Client: The target is a DUF1330 domain-containing protein from Bacteroidota, and the binder is a nanobody. The two sequences are these.
Target: MATVVTRHKVGDAKAWIAGHQDRLDLFAPAITSYKAFQDMDDPNSVVLVIEVTDLELLGSIINDPKNQGIKDKHTVLEPITMSMEIIY
Starting binder: QVQLQESGGGLVQPGGSLRLSCAASGFTFSSYFMRWYRQAPGEEREFVAFISWSGRYTNYADSVKGRFTISRDNGKNTLYLQMNSLKPEDTAVYFCVALTFSRGESWGQGTQVTVSS

Here is the predicted structure of the unmutated complex.
């Protein structure tokens, strides 16, 4: 119901990009879809634009220490920032 | 400023129970995810429990699942950990931790729990 944007650095952009299906599977309970973007100047700076059905669940998935293994596999680096869509 | 103060620790026999509290101030408590961590002497800090900002989502380390319950009272700005069926291996300093997406982790001072056989 809401659009949110996440930003973070990665250690290996290829590994992160290859993790697309794992990311969809992990987020599925909280989202309908996402689009991924790579910074035009820094290939290790990535963005997701996420269509969210349950923001608290998405935040819980992202911040649950039990999911650190998948973040490590995909070389996710902290901090992970999240921005809400501004609705006029 | 995020301020966190744990309390409720102490000495308890195996099989006993304790309830830890974490009083929060200096921030909007209901906007923060909260965690409990613990650290035994000579060990790294170990995740114990996680709770989302409304309390709707929780998760636990496998070693405490079924014995420990995390909860929060957003009206009192307080996080809780109910610890039941305590074992000697639960002996540690317990920390509450507050986090949001944008501010990193903020840690309390810790409270000692000792389970003596």
């Amino acid at each position: 119901m809401a659009t949110v944007v996440t930003r973070h650095k990665v250690g290996d952009a290829k590994a992160w990009i290859a993790g697309h299906q794992d990311r969809l599977d992990l987020f599925a309970p909280a989202i309908t879809s996402y689009k991924a973007f790579q910074d035009m100047d820094d290939p290790n700076s990535v963005v997701l634009v996420i269509e969210v059905t349950d923001l608290e669940l998405l935040g819980s998935i992202i911040n649950d220490p039990k999911n650190q293994g998948i973040k490590d596999k995909h070389t996710v680096l902290e901090p992970i920032t999240m921005s809400m869509e501004i609705i006029y | 400023q995020v301020q966190l103060q744990e309390s409720g620790g102490g000495l308890v026999q195996p099989g006993g129970s304790l309830r830890l509290s974490c009083a929060a101030s200096g921030f909007t408590f209901s906007s923060y995810f909260m965690r409990w961590y613990r650290q035994a002497p000579g060990e790294e800090r170990e995740f114990v429990a996680f709770i989302s900002w409304s309390g709707r989502y929780t998760n636990y380390a496998d070693s405490v699942k079924g014995r420990f319950t995390i909860s929060r009272d957003n009206g009192k700005n307080t996080l809780y950990l109910q610890m039941n069926s305590l074992k000697p291996e639960d002996t540690a300093v317990y920390f509450c931790v507050a986090l949001t997406f944008s501010r990193g982790e903020s840690w309390g001072q810790g409270t000692q729990v000792t389970v003596s056989s």

Consultant: Every structure and outcome here is computed, not measured: the effect of each sequence change is inferred from how a structure prediction model scores the interface.

Client: The first candidate carries one mutation, tryptophan 53 to histidine. Trp53 sits in the binder's CDR2, packs on the target's Leu55 and Glu56, and makes a hydrogen bond to Glu56 through its own backbone. Is binding gained or reduced?

Consultant: Reduced, by prediction, so the starting design remains the running best. His53 isn't placed with any confidence, so its contacts can't be read. A likely reason is that histidine is smaller and more polar than tryptophan, with less surface to lay against Leu55.

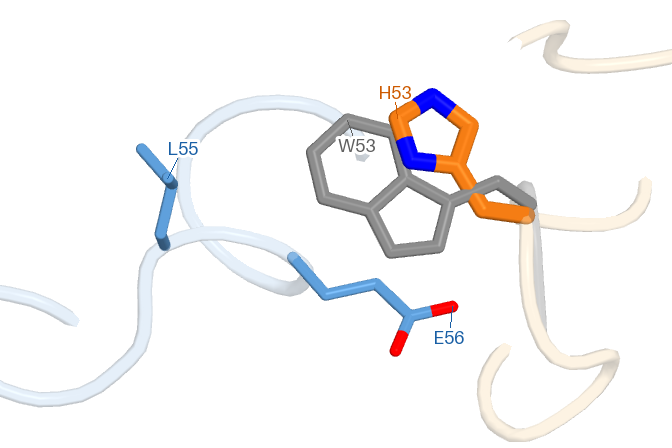
Tryptophan 53 to histidine, old side chain in gray and new in orange, with the target's Leu55 and Glu56 in blue. Each close-up shows one of several predicted models, with close polar atoms joined by dashes; the text counts only contacts that most of the models share.

Client: Next, asparagine 59 to serine, also in CDR2. Asn59 hydrogen-bonds to the target's Asp64. Can you please tell me, is this variant better, worse, or the same as the running best for binding the target?

Consultant: Better, according to the model, and it becomes the running best. Ser59 keeps the hydrogen bond to Asp64, so the listed contacts don't explain the gain. Perhaps the smaller side chain simply fits this spot more easily.

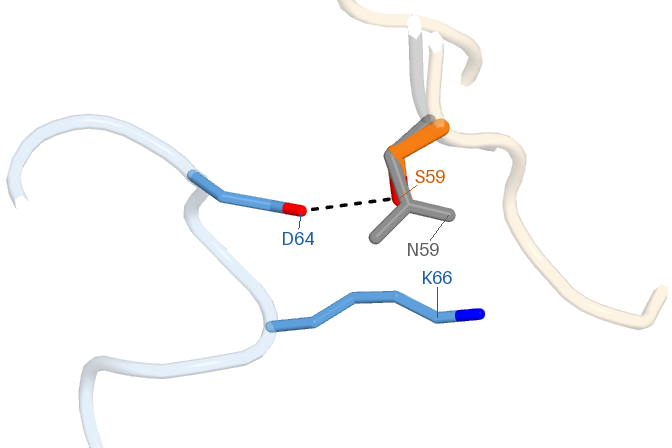
Asparagine 59 to serine, with the target's Asp64 and Lys66.

Client: Now a pair on that new background: serine 59 back to asparagine, together with threonine 100 to serine in CDR3. Ser59 holds the hydrogen bond to the target's Asp64, while Thr100 only just reaches Asn63. What would you expect if both were applied and then tested against the target?

Consultant: Expect weaker binding, likely; the running best keeps Ser59 and Thr100. Asn59 still bonds to Asp64, but Ser100 has no steady contact, and the binder's Phe33 loses its packing on Asn63. The drop agrees with the previous comparison, which favored serine at 59. What the change at 100 adds can't be separated here.

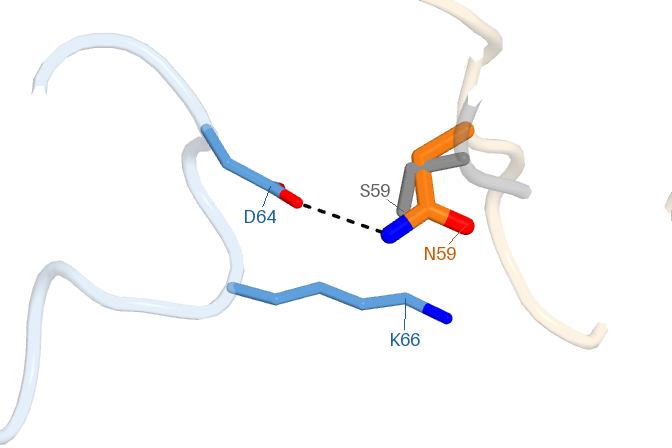
Serine 59 to asparagine, with the target's Asp64 and Lys66.

Client: Turning to CDR1, take phenylalanine 33 to asparagine. Phe33 packs on the target's Gly59, Ser60 and Asn63. Where does the variant land relative to the running best?

Consultant: Below it, in the prediction, so Phe33 stays. Asn33 gains a hydrogen bond to the target's Asn63 but no longer packs on Gly59 or Ser60, and the binder's Phe50 loses its contact with Asp64. The new polar bond apparently doesn't make up for the lost aromatic surface.

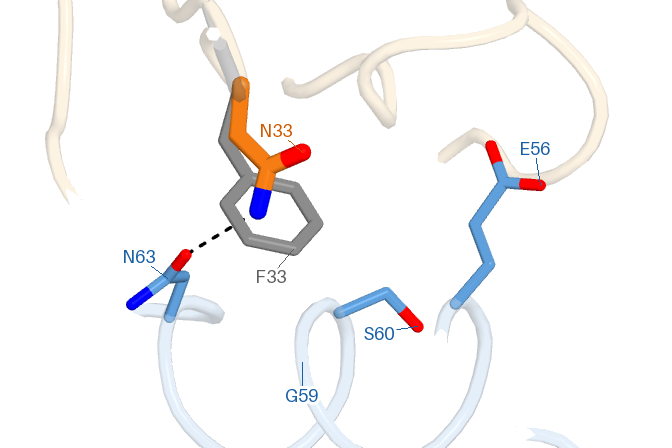
Phenylalanine 33 to asparagine, with the target's Glu56, Gly59, Ser60 and Asn63.

Client: The same CDR1 position again, with phenylalanine 33 to threonine. The starting point is unchanged: Phe33 against the target's Gly59, Ser60 and Asn63. Could you possibly give me your verdict: a help, a hindrance, or neither for binding the target?

Consultant: A hindrance, and a large one as modelled; the running best is unchanged. Thr33 makes no steady contact with the target at all. It is probably too small to cover the patch that the phenylalanine ring covers.

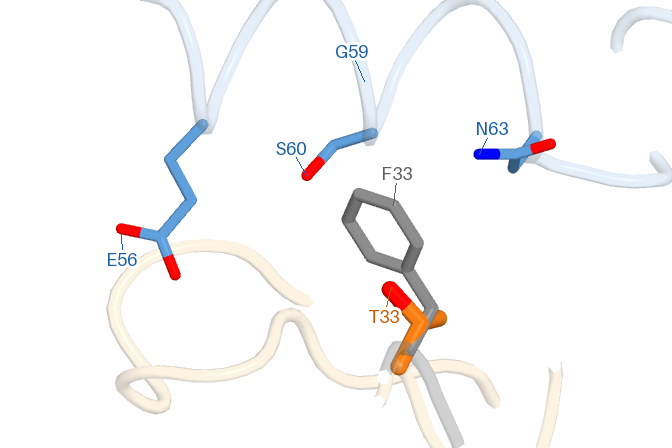
Phenylalanine 33 to threonine, with the target's Glu56, Gly59, Ser60 and Asn63.

Client: Here is a CDR3 pair: leucine 99 to histidine with threonine 100 to serine. Leu99 packs on the target's Asn63, and Thr100 only grazes that same residue. Is binding gained or reduced?

Consultant: Gained, the model predicts, and both mutations are carried forward. His99 now hydrogen-bonds to Asn63, Ser100 has no steady contact, and the binder's Phe101 adds packing on the target's Ile62 and Asn63. A polar ring plausibly suits a polar asparagine better than leucine does, though this candidate alone can't divide the credit between the two changes.

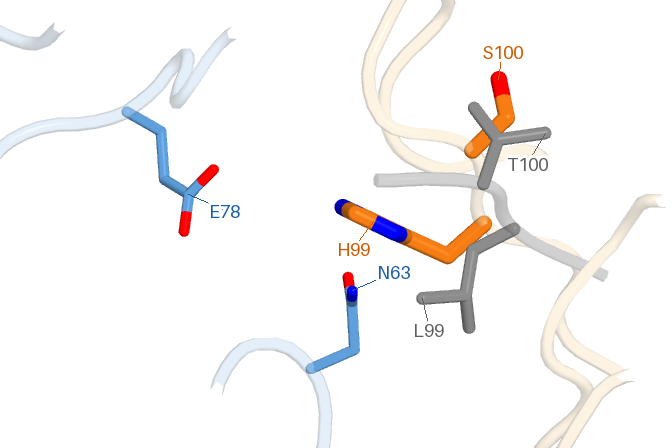
Leucine 99 to histidine and threonine 100 to serine, with the target's Asn63 and Glu78.

Client: Back in CDR2, consider phenylalanine 50 to lysine. Phe50 packs on the target's Ser60, Asn63, Asp64 and Pro65. Can you please tell me, is this variant better, worse, or the same as the running best?

Consultant: Worse, by a wide predicted margin, so Phe50 stays. Lys50 has no reliable placement. The target's Asp64 might seem to invite a positive charge, but a flexible, charged chain probably can't replace an aromatic ring that packs on four residues.

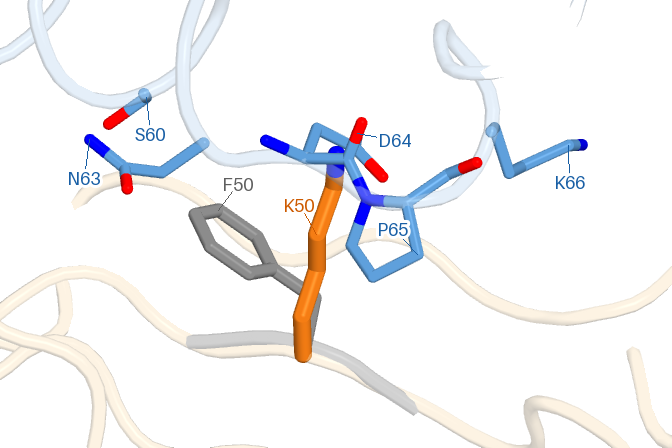
Phenylalanine 50 to lysine, the variant laid onto the earlier design's pose, with the target's Ser60, Asn63, Asp64, Pro65 and Lys66.

Client: Position 33 in CDR1 once more, this time phenylalanine to isoleucine, which stays hydrophobic. Phe33 still packs on the target's Gly59, Ser60 and Asn63. What would you expect if this were applied and then tested?

Consultant: Expect much weaker binding, likely, and no change to the running best. Ile33 keeps its packing on Asn63 but loses Gly59 and Ser60. Being hydrophobic seems not to be enough here; the flat, wider aromatic ring appears to matter.

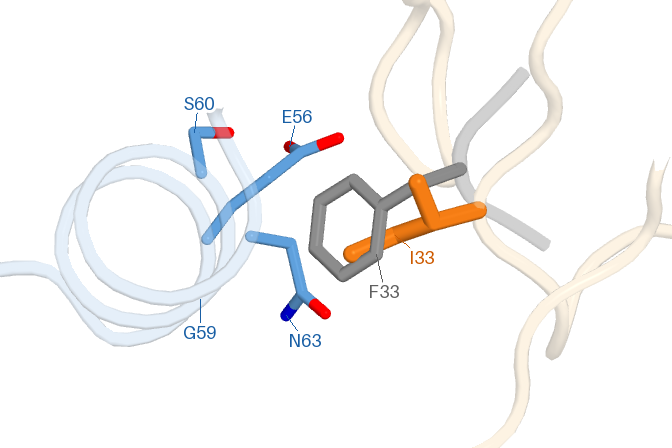
Phenylalanine 33 to isoleucine, with the target's Glu56, Gly59, Ser60 and Asn63.

Client: Two CDR2 mutations together: tyrosine 57 to tryptophan and serine 59 to arginine. Tyr57 hydrogen-bonds to the target's Asp54 and packs on Glu56 and Leu57; Ser59 hydrogen-bonds to Asp64. Where does this variant land relative to the running best?

Consultant: Far below it, on the model's reckoning, so both original residues stay. Neither new side chain is confidently placed. Both are bulkier than what they replace, which may crowd the contact, but the pair doesn't show which one does the damage.

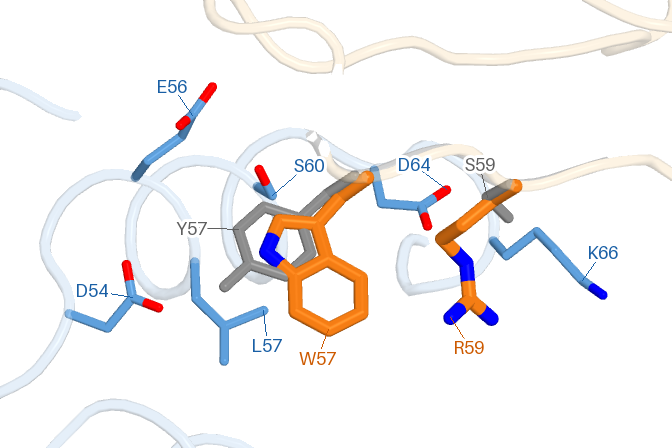
Tyrosine 57 to tryptophan and serine 59 to arginine, laid onto the earlier design's pose, with the target's Asp54, Glu56, Leu57, Ser60, Asp64 and Lys66.

Client: What about histidine 99 back to leucine in CDR3, leaving Ser100 in place? His99 hydrogen-bonds to the target's Asn63. Could you possibly give me your verdict: a help, a hindrance, or neither?

Consultant: A hindrance, as predicted, so His99 stays. Leu99 packs on Asn63 but can't hydrogen-bond to it through its side chain, which is the likely cost. With Ser100 held constant, this comparison isolates histidine's benefit at 99.

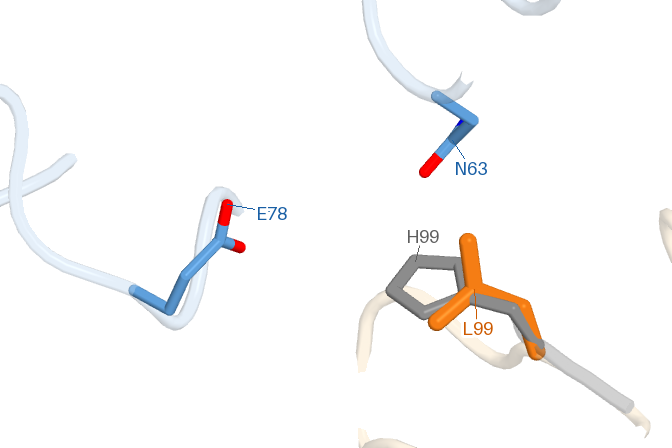
Histidine 99 to leucine, with the target's Asn63 and Glu78.

Client: Another pair: tyrosine 57 to leucine in CDR2 and phenylalanine 101 to arginine in CDR3. Tyr57 bonds to the target's Asp54 and packs on Glu56 and Leu57, while Phe101 packs on Gly59, Ile62, Asn63 and Met82. Is binding gained or reduced?

Consultant: Strongly reduced, in the model's view, and the running best holds. Neither new residue is placed with confidence. Leucine gives up tyrosine's polar group, and arginine puts a charge where a ring meets Ile62 and Met82. Either could be responsible; the pair can't say which.

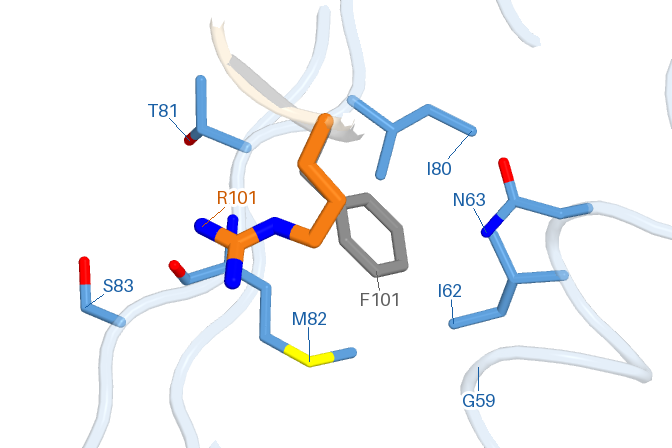
Phenylalanine 101 to arginine, laid onto the earlier design's pose, with the target's Gly59, Ile62, Asn63, Ile80, Thr81, Met82 and Ser83.

Client: Then tyrosine 57 alone, to threonine. In CDR2, Tyr57 still has its hydrogen bond to the target's Asp54 and its packing on Glu56 and Leu57. Can you please tell me, is this better, worse, or the same?

Consultant: Much worse, the prediction says, so Tyr57 stays. Thr57 has no dependable position. Threonine keeps a hydroxyl but lacks the ring, which suggests that the hydroxyl alone isn't sufficient. As a single change, this isolates the importance of position 57.

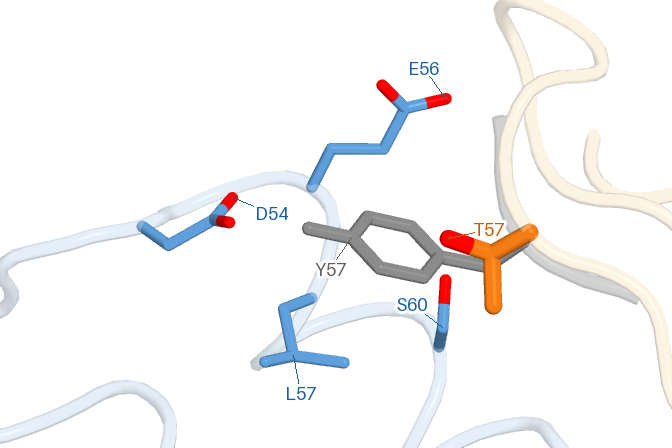
Tyrosine 57 to threonine, laid onto the earlier design's pose, with the target's Asp54, Glu56, Leu57 and Ser60.

Client: In CDR1, arginine 35 to tyrosine. Arg35's side chain hydrogen-bonds to the backbone of the target's Asn63 and packs on Pro65. What would you expect if this were applied and then tested?

Consultant: Expect stronger binding, probably; Tyr35 joins the running best. It makes the same two contacts as arginine did, and the binder's Tyr57 also packs on the target's Asp54. Those contacts explain little of the gain, though an uncharged aromatic ring may suit Pro65 well.

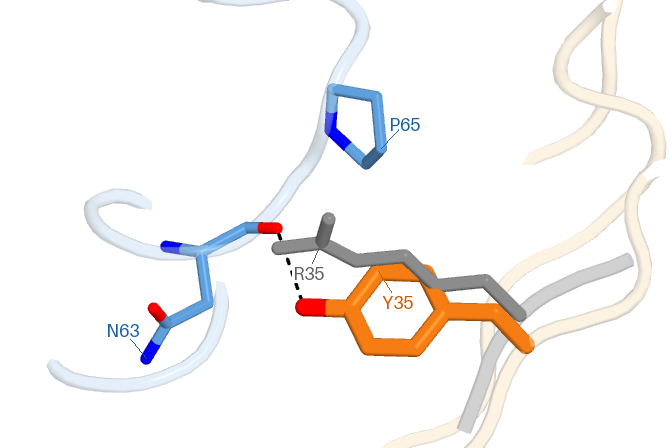
Arginine 35 to tyrosine, with the target's Asn63 and Pro65.

Client: A CDR1 and CDR3 pair now: phenylalanine 33 to tryptophan and phenylalanine 101 to leucine. Phe33 packs on the target's Gly59, Ser60 and Asn63; Phe101 packs on Gly59, Ile62, Asn63, Ile80 and Met82. Where does it land relative to the running best?

Consultant: Far below it, by prediction, so both phenylalanines stay. Trp33 packs on Gly59 and Ser60 and hydrogen-bonds to Ser60, but Leu101 keeps only Met82, and the binder's Phe50 loses Asn63. The smaller, non-aromatic leucine covers less, though tryptophan's share of the loss remains unknown.

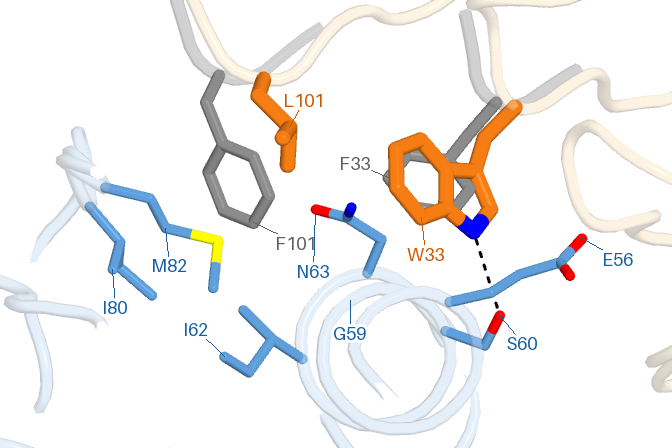
Phenylalanine 33 to tryptophan and phenylalanine 101 to leucine, with the target's Glu56, Gly59, Ser60, Ile62, Asn63, Ile80 and Met82.

Client: Next, tyrosine 57 to phenylalanine in CDR2 with phenylalanine 101 to methionine in CDR3. Tyr57 bonds to the target's Asp54 and packs on Asp54, Glu56 and Leu57; Phe101 has the same five partners as before. Could you possibly give me your verdict: a help, a hindrance, or neither?

Consultant: A severe hindrance, as computed; nothing is carried forward. Neither replacement has a trustworthy position. Phenylalanine lacks the hydroxyl for tyrosine's hydrogen bond and methionine lacks a ring, but the two effects can't be separated.

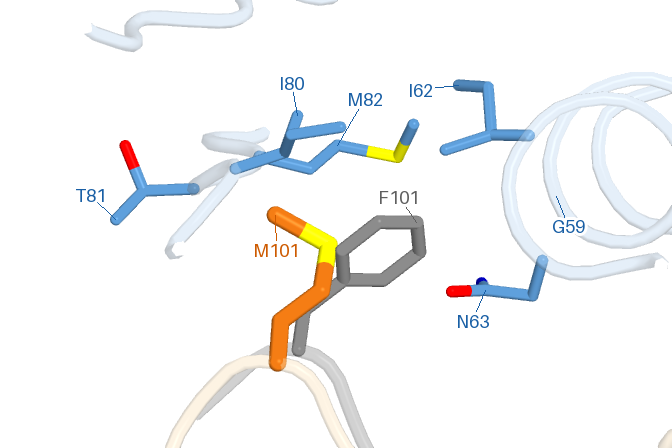
Phenylalanine 101 to methionine, laid onto the earlier design's pose, with the target's Gly59, Ile62, Asn63, Ile80, Thr81 and Met82.

Client: And phenylalanine 101 to isoleucine by itself? That CDR3 ring packs on the target's Gly59, Ile62, Asn63, Ile80 and Met82. Is binding gained or reduced?

Consultant: Greatly reduced, the model predicts, so Phe101 stays. Ile101 packs only on Met82, and the binder's Tyr57 loses its packing on Asp54. Isoleucine is hydrophobic but probably too small to span the same patch. This time the loss belongs to position 101 alone.

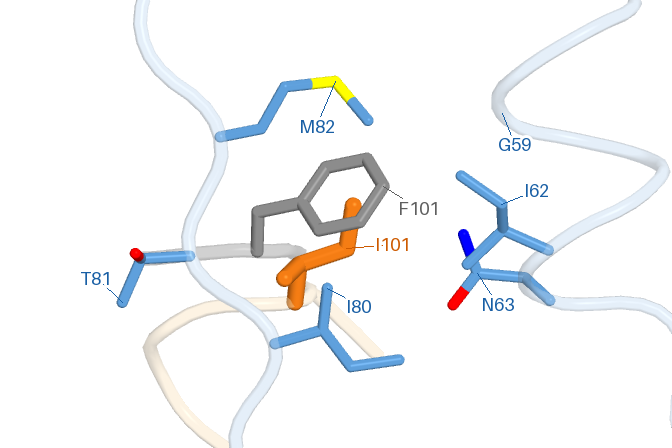
Phenylalanine 101 to isoleucine, with the target's Gly59, Ile62, Asn63, Ile80, Thr81 and Met82.

Client: Finally, phenylalanine 50 to asparagine in CDR2. Phe50 now packs on the target's Ser60, Asn63 and Asp64. Can you please tell me, is this better, worse, or the same as the running best?

Consultant: Worse, in the prediction. Asn50 makes only marginal contact with Asn63, Asp64 and Pro65, and the binder's Phe101 loses Gly59. A small polar side chain likely gives too little packing here.

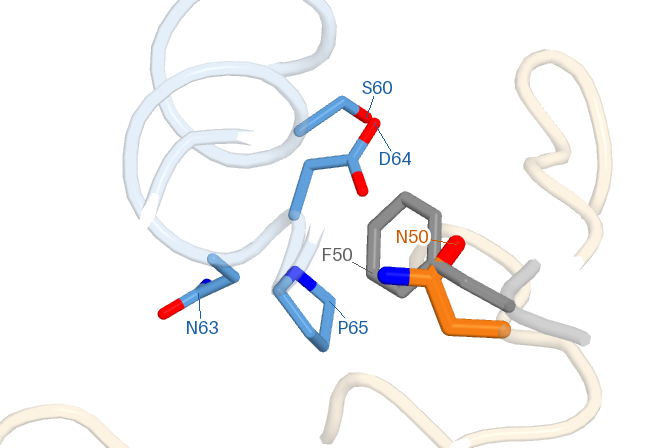
Phenylalanine 50 to asparagine, with the target's Ser60, Asn63, Asp64 and Pro65.

Client: Which design stands at the end?

Consultant: The one with Tyr35, Ser59, His99 and Ser100, predicted to bind far better than the starting design.
Final binder: QVQLQESGGGLVQPGGSLRLSCAASGFTFSSYFMYWYRQAPGEEREFVAFISWSGRYTSYADSVKGRFTISRDNGKNTLYLQMNSLKPEDTAVYFCVAHSFSRGESWGQGTQVTVSS

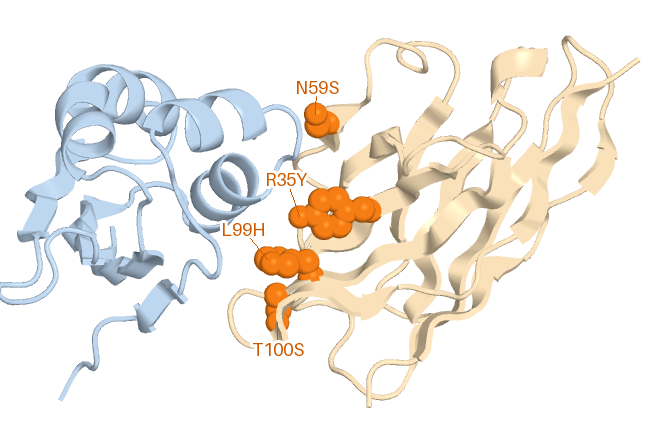
The whole final complex, target in pale blue and binder in pale orange, with the side chains that differ from the start as orange spheres.

Client: So what does this target want from a binder?

Consultant: The predictions favor aromatic rings at 33, 50 and 101, packed around the target's Gly59, Ser60, Asn63 and Met82. Phenylalanine beats every replacement tried at 50, and every one tried alone at 33 and 101. Tryptophan at 33 was seen only alongside a change at 101, so it stays open. Position 53 favors tryptophan over histidine, against Leu55 and Glu56.

Position 57 favors tyrosine, which combines a ring with a hydrogen bond to Asp54; threonine fails there alone, while the other substitutes came in pairs. Serine suits 59, facing Asp64, and histidine suits 99, facing Asn63. Tyrosine is preferred over arginine at 35, for reasons the contacts leave mostly unexplained. Serine at 100 is carried along, its own effect never isolated.

Opposite charges also feature: the binder's Arg56 pairs with the target's Asp54 and Glu56, and its Asp62 with Lys66. Neither was varied, so their weight is untested.

What to avoid, on these predictions, is trading the packed rings for small, polar, charged or merely aliphatic side chains. A single new hydrogen bond, as with asparagine at 33, isn't expected to repay the lost surface.